Designing a minibinder against CutA

The starting design is a helical minibinder of 80 residues that lies against the divalent-cation tolerance protein CutA from a Leptospiraceae bacterium. All structures and binding effects described here are computed, not measured.

Target sequence: MTTPAECLILTALNDEDLIQQFISELLEEGLILSACYWPVKVMYQWEGAMHVEDEYKVLMKTRQDRYAAVEEYIIEHHPYKAPEIIEVNAVLGSPSFRNHLMAQKTMDPTS

Starting binder sequence: GMTPEELARRLSEAFQNARSPREATRSIKRIAEAYFDGIGAGSMSRRERRRLARRIERLLKRHLGSDVNKVAFVVFVVLN

This is the structural model for those sequences.
């Protein structure tokens, strides 16, 4: 059994042009391998009231040894004063899926 | 029209005084868009736009310190 060398990073931002430039810069610097983003409704309480707003969730794939550099970039450049940064570490698939992949000699880069 | 010094002040106030980060980002983008449209930034050369962006960034740093890149990032996207 092997532990994956990659991690996922979630953040959020409310403007598609800003997201695209943000992702482009991280890709150009070699800090992330890929990213996707999708529209969401975010719900939260603020000053005693429930709020519902439109936003985008951004999911980035990087290597674990790059996480600290990606985190620093987000803290420095993300337009929000206190941006959401969530690291998600994952183990590949179910045991049967991992066993299938380990029986092959190479991992498919699209997984 | 508005000077880069006044732009930097207004952008910094929008960042510092907004009720939420989402409101701040929308306001900063809107203010920057109006300024660049008003001075005809679309007809400026790439070199001229870089020079203007650097000037605005320096002015923003006076107001924002370590938060400067958060606002400058939005300005860069709007200008380019």
């Amino acid at each position: 059994m092997t532990t994956p060398a990659e991690c996922l990073i979630l953040t959020a931002l409310n403007d598609e042009d800003l997201i695209q430039q943000f992702i482009s810069e991280l890709l150009e610097e070699g800090l992330i391998l890929s990213a996707c983003y999708w529209p969401v409704k975010v719900m939260y309480q603020w000053e005693g009231a429930m709020h519902v707003e439109d936003e985008y969730k951004v999911l980035m794939k990087t290597r674990q040894d790059r996480y600290a550099a990606v985190e620093e970039y987000i803290i420095e450049h993300h337009p929000y004063k206190a941006p959401e940064i969530i690291e998600v570490n994952a183990v590949l698939g179910s045991p049967s899926f991992r066993n299938h992949l380990m029986a092959q000699k190479t991992m498919d880069p699209t997984s | 029209g508005m000077t880069p010094e006044e732009l930097a002040r207004r952008l910094s106030e929008a960042f510092q005084n907004a009720r939420s980060p989402r409101e701040a980002t929308r306001s900063i983008k809107r203010i920057a868009e109006a300024y660049f449209d008003g001075i005809g930034a679309g007809s400026m050369s790439r070199r001229e736009r870089r020079r203007l962006a650097r000037r605005i960034e320096r002015l923003l740093k006076r107001h924002l310190g370590s938060d400067v890149n958060k606002v400058a990032f939005v300005v860069f996207v709007v200008l380019n």

The binder's fourth helix rests on the target's Leu18, Gln21, Phe22 and Pro79 and reaches the stretch from Ile75 to Lys81. Its second helix meets the target's Asn14 and Tyr80 and forms salt bridges with Asp15, Asp17, Glu53 and Glu55. Every change is made in the binder, and each mutant is built from and compared with the incumbent, the best design so far.

The first mutant has lysine in place of Phe73 and threonine in place of Phe76, both in helix 4. Phe73 lies against the target's Leu18, Gln21, Phe22 and Pro79, and Phe76 against its Gln21. Following these changes, predicted binding is greatly reduced, and the starting design stays. No reliable complex emerges. Putting a charge on a largely nonpolar patch is a plausible cause, though the two changes cannot be separated.

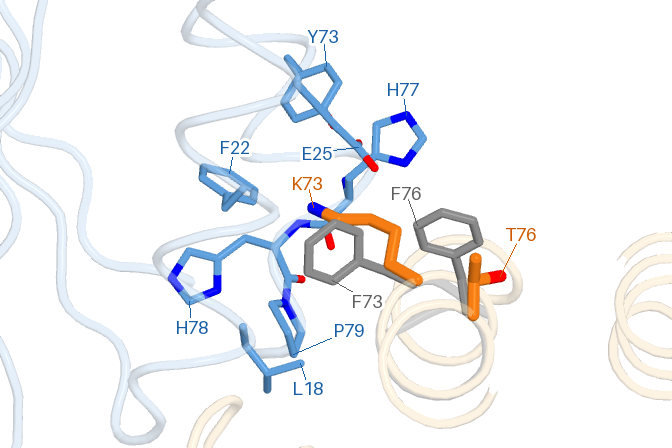
Lysine at 73 and threonine at 76, overlaid on the earlier pose near target Leu18, Phe22 and Pro79, with old side chains gray, new ones orange and target residues blue. Only one of the repeated predictions is pictured each time, with dashes for its possible hydrogen bonds; the text goes by what most predictions agree on, which may be fewer bonds.

Next come histidine in place of Phe73 and leucine in place of Val74, which touches the target's Leu18 and Pro79. Carrying these, the binder is probably far weaker than the incumbent. Its placement becomes uncertain. Histidine may be too polar for the patch, or leucine too large for the space beside it.

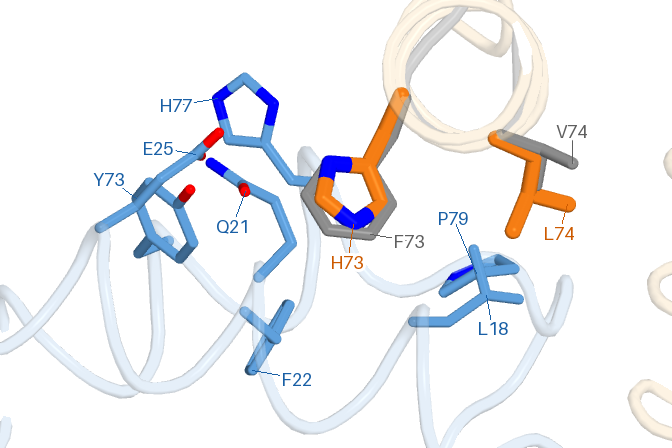
Histidine at 73 and leucine at 74, overlaid near target Leu18, Phe22 and Pro79.

The third mutant puts tyrosine in place of Phe15, which meets the target's Lys81 from helix 1, and threonine in place of Val77, which meets its Asp17, Leu18 and Gln21 from helix 4. Its predicted engagement with the target intensifies, and it becomes the incumbent. Both new residues keep the old partners, while the binder's Phe76 loses Gln21. The contacts do not explain the gain, but each change adds a hydroxyl with little alteration of shape, which may suit these partly polar surroundings.

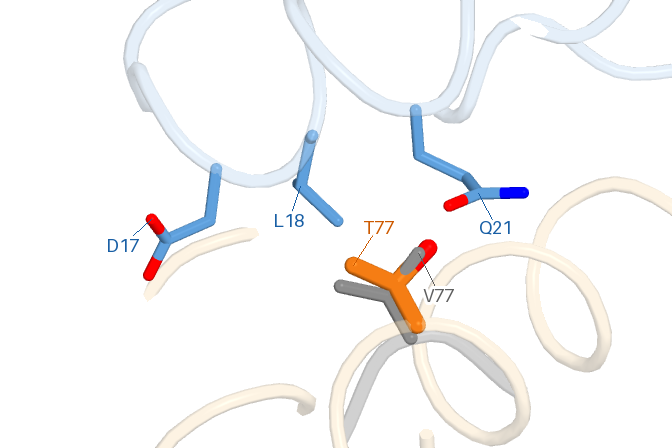
Threonine in place of Val77, with target Asp17, Leu18 and Gln21.

In helix 2, tryptophan goes in place of Pro21, which rests on the target's Tyr80, and lysine in place of Arg26, which pairs with its Glu53. Following this, modelled binding falls sharply, and both changes are dropped. The model cannot settle on a complex. Lysine keeps the charge, so the trouble may be tryptophan's bulk or the loss of arginine's reach.

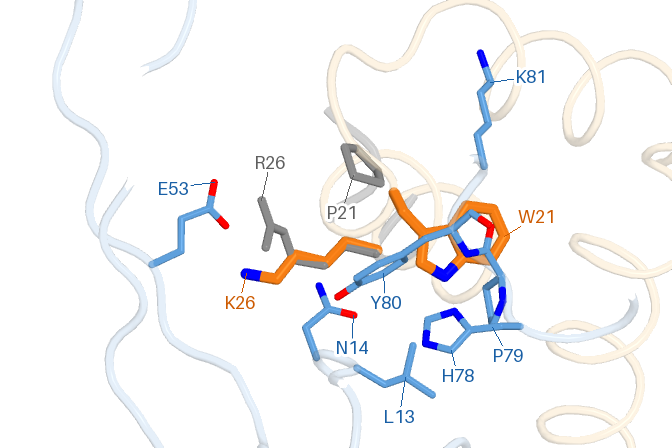
Tryptophan at 21 and lysine at 26, overlaid near target Glu53 and Tyr80.

The fifth mutant has histidine in place of Gln16, tyrosine in place of Arg22 and threonine in place of Arg26. Gln16 only grazes the target's Lys81. Arg22 makes a backbone hydrogen bond with the target's Asn14 and a salt bridge with Glu55, and Arg26 bridges to Glu53. Carrying these changes, the binder is expected to be weaker than the incumbent. His16 still grazes Lys81, Tyr22 spreads over the target's Tyr44 and Tyr80 and hydrogen-bonds to Glu55, and Thr26 just brushes Asn14. Both salt bridges are gone, and the added packing apparently cannot replace them.

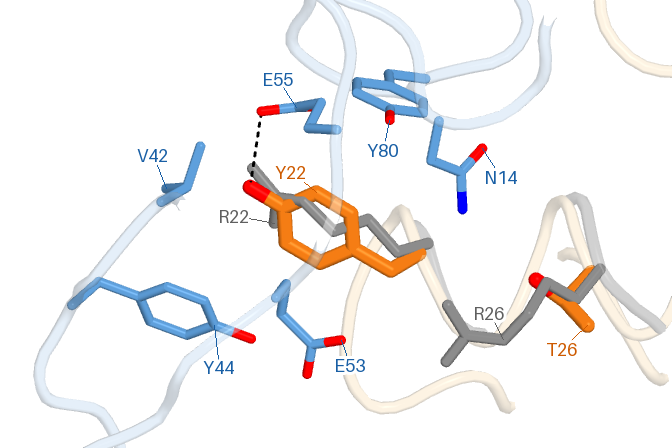
Tyrosine at 22 and threonine at 26, with target Asn14, Tyr44, Glu53 and Glu55.

Now aspartate stands in place of Tyr15, beside the target's Lys81, and methionine in place of Thr77, beside its Asp17, Leu18 and Gln21. This mutant's engagement likely fades severely, and the incumbent holds. No dependable binding mode is found. Aspartate could pair with the lysine but gives up the ring's surface, and methionine may overfill a spot that takes valine or threonine.

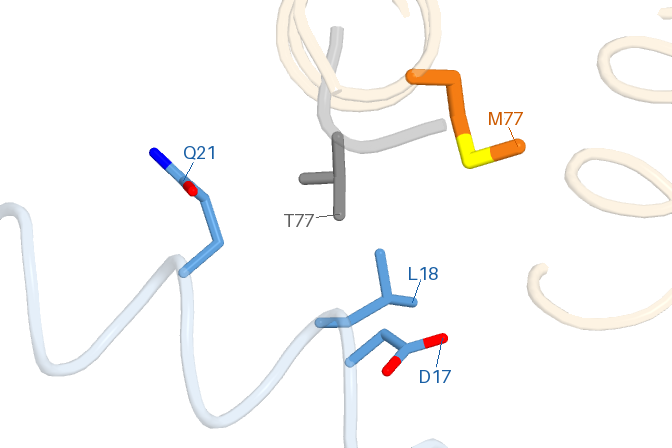
Methionine in place of Thr77, overlaid near target Asp17, Leu18 and Gln21.

The seventh mutant has proline in place of Arg22, the partner of the target's Asn14 and Glu55, and aspartate in place of Ser66, a loop residue without lasting target contact. Following these changes, computed binding is reduced. Pro22 keeps the backbone hydrogen bond to Asn14 and touches the target's Glu53 and Tyr80, while Asp66 stays clear. The missing salt bridge to Glu55 is the likeliest cost.

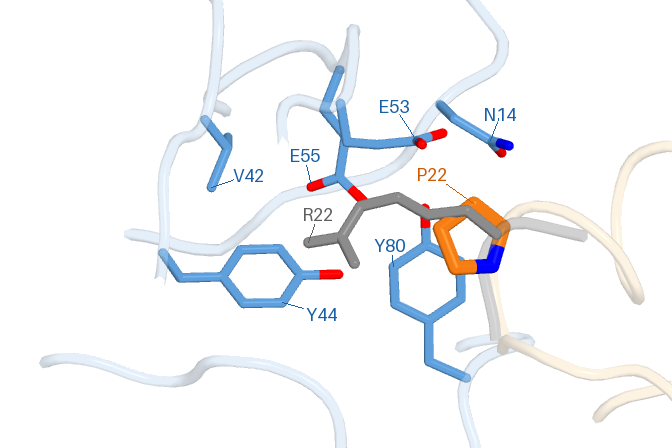
Proline in place of Arg22, with target Asn14, Glu53, Glu55 and Tyr80.

Tyrosine in place of Arg22 returns, now with arginine in place of Lys70. Arg22 pairs with the target's Glu55, and Lys70, in helix 4, hydrogen-bonds to the backbone of the target's Ile75, His78 and Tyr80. Carrying both changes, the binder is probably much weaker than the incumbent. It finds no trustworthy position. Tyrosine at 22 still allowed a complex in the fifth mutant, so disturbing both polar sites together may be the problem.

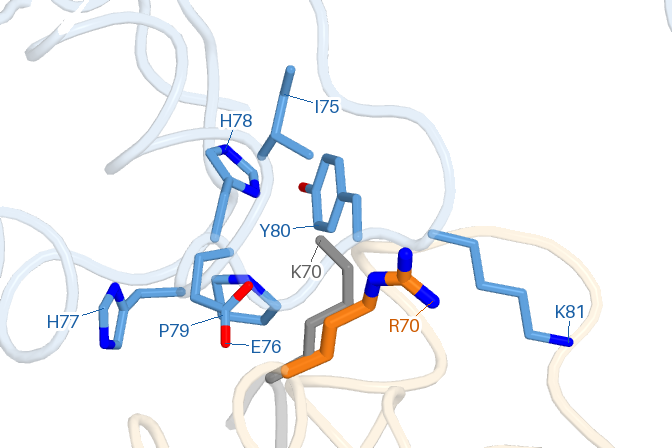
Arginine in place of Lys70, overlaid near target Ile75, His78 and Tyr80.

The ninth mutant combines proline in place of Arg22, again the partner of the target's Glu55, with proline in place of Asn69, which hydrogen-bonds to the target's Glu76 and touches His77 from the start of helix 4. Its predicted engagement fades, and it is set aside. Pro22 retains the backbone bond to the target's Asn14, Pro69 touches only Glu76, and the binder's Arg19 and Pro21 pick up the target's Trp46. Once more, losing the Glu55 salt bridge may outweigh the new contacts.

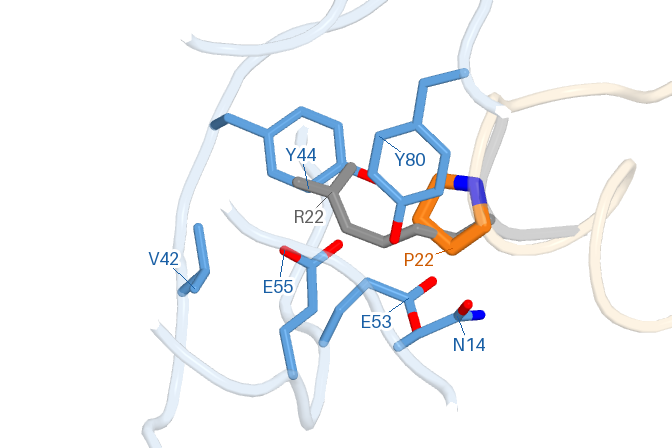
Proline in place of Arg22, with target Asn14, Glu53, Glu55 and Tyr80.

Next are valine in place of Thr25 and alanine in place of Leu79. From helix 2, Thr25 only skims the target's Asn14, Leu18, Pro79 and Tyr80, while Leu79 has no regular partner on the target. Following these changes, predicted binding is enhanced, and this mutant takes over as incumbent. Val25 settles against Asn14, Pro79 and Tyr80, and Ala79 remains out of contact. A methyl replacing a hydroxyl plausibly suits the neighbouring rings, though alanine may contribute indirectly. Elsewhere, the binder's Asn80 gains a hydrogen bond to the target's Gln21, its Phe73 loses Pro79, and its Glu33 comes near the like-charged target Asp17.

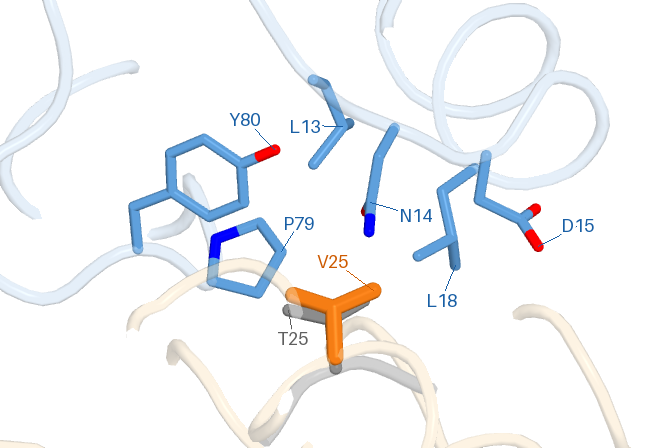
Valine in place of Thr25, with target Asn14, Pro79 and Tyr80.

The eleventh mutant has methionine in place of Tyr15, next to the target's Lys81, and valine in place of Lys29, which forms salt bridges from helix 2 to the target's Asp15 and Asp17. Carrying them, the binder is expected to be far weaker than the incumbent. The modelled complex is unreliable. Valine cannot answer the acidic pair, and losing the ring at 15 may add to the cost.

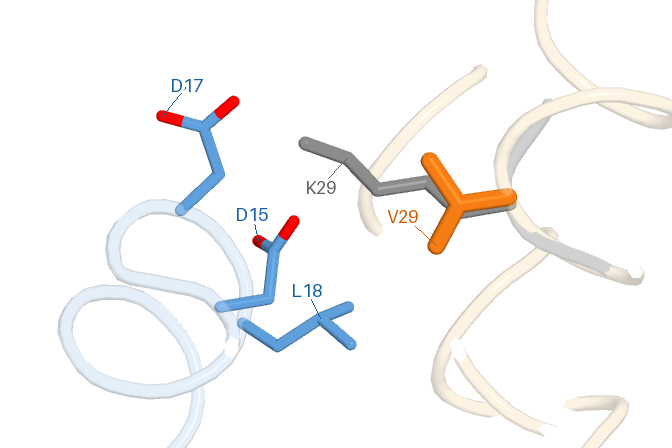
Valine in place of Lys29, overlaid near target Asp15, Asp17 and Leu18.

The twelfth has proline in place of Arg19, histidine in place of Leu59 and proline in place of Asn69. Arg19, in a loop, touches the target's Trp46 and pairs with Glu47, Leu59 in helix 3 is off the interface, and Asn69 hydrogen-bonds to the target's Glu76. Engagement likely intensifies, and all three changes pass into the new incumbent. Pro19 and His59 make no sustained target contact, Pro69 rests on Glu76, and the binder's Phe73 regains the target's Pro79. With a salt bridge and a hydrogen bond lost, the contacts explain little. The prolines may stiffen the backbone usefully, although Pro69 did not rescue the ninth mutant.

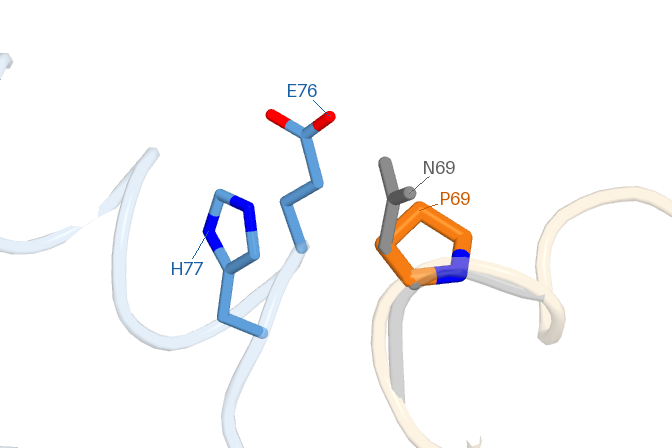
Proline in place of Asn69, with target Glu76 and His77.

Then come tyrosine in place of Arg26, the partner of the target's Glu53, and glutamine in place of Lys70, which bonds to the target's backbone at Ile75, His78 and Tyr80. Following these changes, computed binding drops steeply, and neither is kept. No convincing arrangement appears. Each change removes a positive charge from an oxygen-rich site, so either could be responsible.

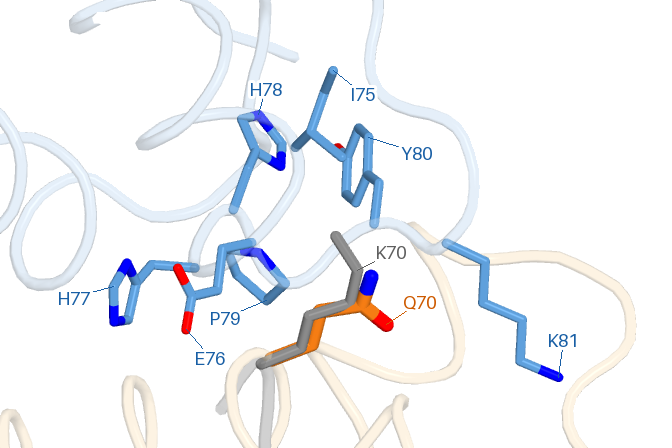
Glutamine in place of Lys70, overlaid near target Ile75, His78 and Tyr80.

The fourteenth mutant has tryptophan in place of Arg22, which pairs with the target's Glu55, and arginine in place of Phe73, which covers the patch around its Leu18 and Phe22. Carrying these, the binder is probably much weaker than the incumbent. Its position is left unresolved. The chemistry seems reversed, with a ring facing acids and a charge facing nonpolar groups.

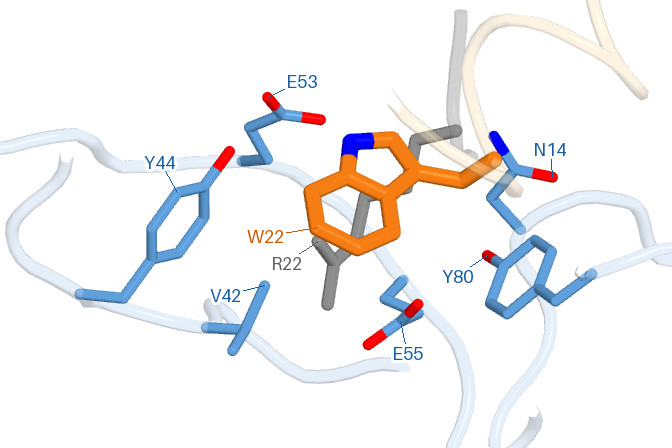
Tryptophan in place of Arg22, overlaid near target Asn14, Glu53 and Glu55.

The fifteenth has arginine in place of Lys70, at the target's backbone around His78, and methionine in place of Phe73, on its Leu18, Gln21, Phe22 and Pro79. Predicted engagement fades, and the incumbent remains. Arg70 keeps the lysine's hydrogen bonds and adds the backbone of the target's Lys81, which also gains a salt bridge from the binder's Asp67. Met73, however, reaches only Gln21 and Phe22, and the binder's Lys29 slips off the target's Leu18. Poorer nonpolar coverage may outweigh the polar gains, though arginine itself could be at fault.

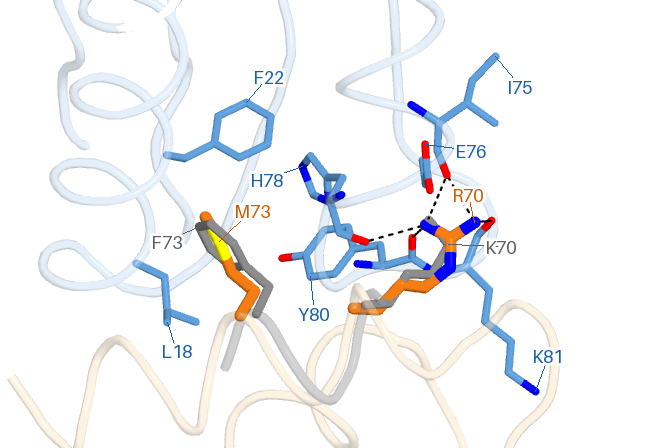
Arginine at 70 and methionine at 73, with target Leu18, Phe22, His78 and Lys81.

Another mutant has glutamine in place of Arg26, glutamine in place of Lys70 and lysine in place of Asn80. The old residues hold, respectively, the target's Glu53, its backbone around His78, and its Gln21. Following these changes, modelled binding is greatly reduced. No credible complex forms. Glutamine can donate hydrogen bonds, but these sites probably need charge as well, and the effect at 80 cannot be told apart.

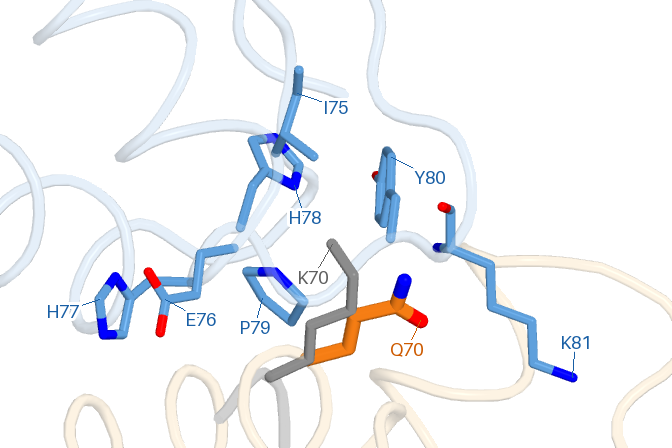
Glutamine in place of Lys70, overlaid near target Ile75, His78 and Tyr80.

The seventeenth puts alanine in place of Pro21, on the target's Tyr80, and glutamate in place of Lys70, beside its backbone around His78. Carrying both, the binder is expected to be far weaker than the incumbent. The model cannot place it with confidence. A carboxylate should repel the carbonyl oxygens that lysine binds, and alanine may give up useful packing too.

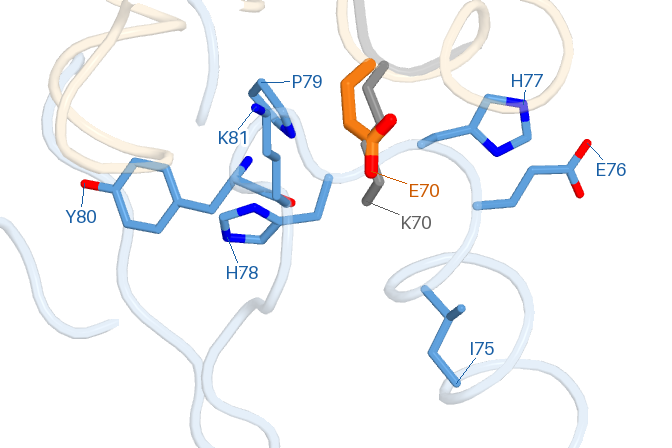
Glutamate in place of Lys70, overlaid near target Ile75, His78 and Pro79.

Next, tyrosine goes in place of Lys70, at that same target backbone, and methionine in place of Val74, against the target's Leu18 and Pro79. This mutant's engagement likely fades drastically, and it is discarded. Its docking is doubtful. Tyrosine lacks lysine's compact charged tip, and methionine, like leucine earlier, may crowd the valine's space.

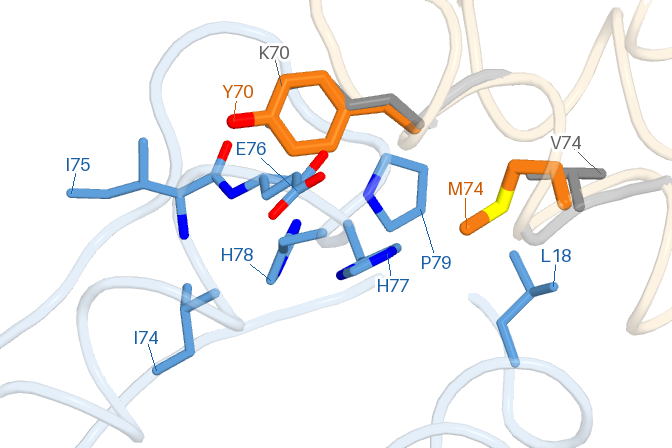
Tyrosine at 70 and methionine at 74, overlaid near target Leu18, His78 and Pro79.

The nineteenth mutant has isoleucine in place of Val25, histidine in place of Pro69 and asparagine in place of Val74. Val25 touches the target's Asn14, Pro79 and Tyr80, Pro69 its Glu76, and Val74 its Leu18 and Pro79. Following these changes, predicted binding is much reduced. Again no pose can be trusted. Extra bulk at 25 or a polar amide at 74 could spoil the fit around Pro79, and histidine's part is unknown.

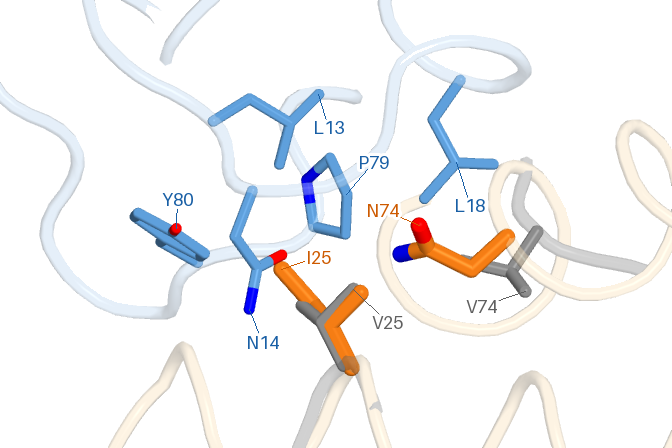
Isoleucine at 25 and asparagine at 74, overlaid near target Asn14, Leu18 and Pro79.

The best design overall is the twelfth mutant, which carries Tyr15, Pro19, Val25, His59, Pro69, Thr77 and Ala79. It is predicted to bind far better than the start, with a confidently modelled interface in which its Tyr15 also hydrogen-bonds to the backbone of the target's Pro79.

Final binder sequence: GMTPEELARRLSEAYQNAPSPREAVRSIKRIAEAYFDGIGAGSMSRRERRRLARRIERHLKRHLGSDVPKVAFVVFTVAN

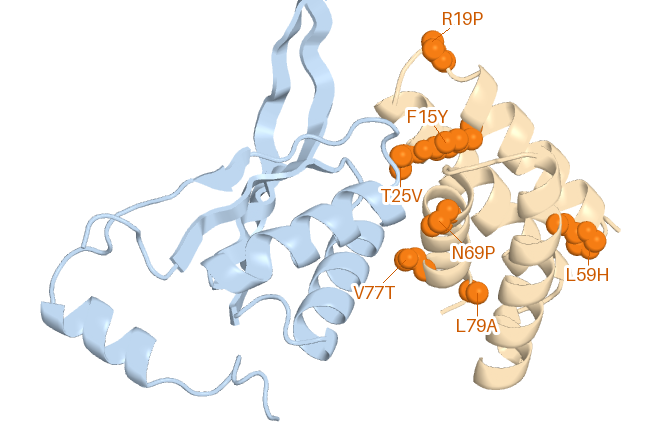
The final complex, with the target pale blue, the binder pale orange and side chains that differ from the start as orange spheres.

Since changes always came in groups, the lessons for single positions are inferences. The predictions favor a close nonpolar fit around the target's Leu18, Phe22 and Pro79, supplied by phenylalanine at binder position 73 and compact valines at 25 and 74. They favor lysine at 70 for the target's backbone at Ile75, His78 and Tyr80, and positive charges along helix 2, with Arg22 facing the target's Glu55, Arg26 its Glu53, and Lys29 its Asp15 and Asp17. At the margins, the favored binder residues are tyrosine at 15, threonine at 77 and proline at 19, 21 and 69, and the salt bridge to the target's Glu47 appears dispensable. The predictions argue against charged or polar groups on the nonpolar patch, longer side chains at 74 and 77, and removing the positive charge at 22, 26, 29 or 70.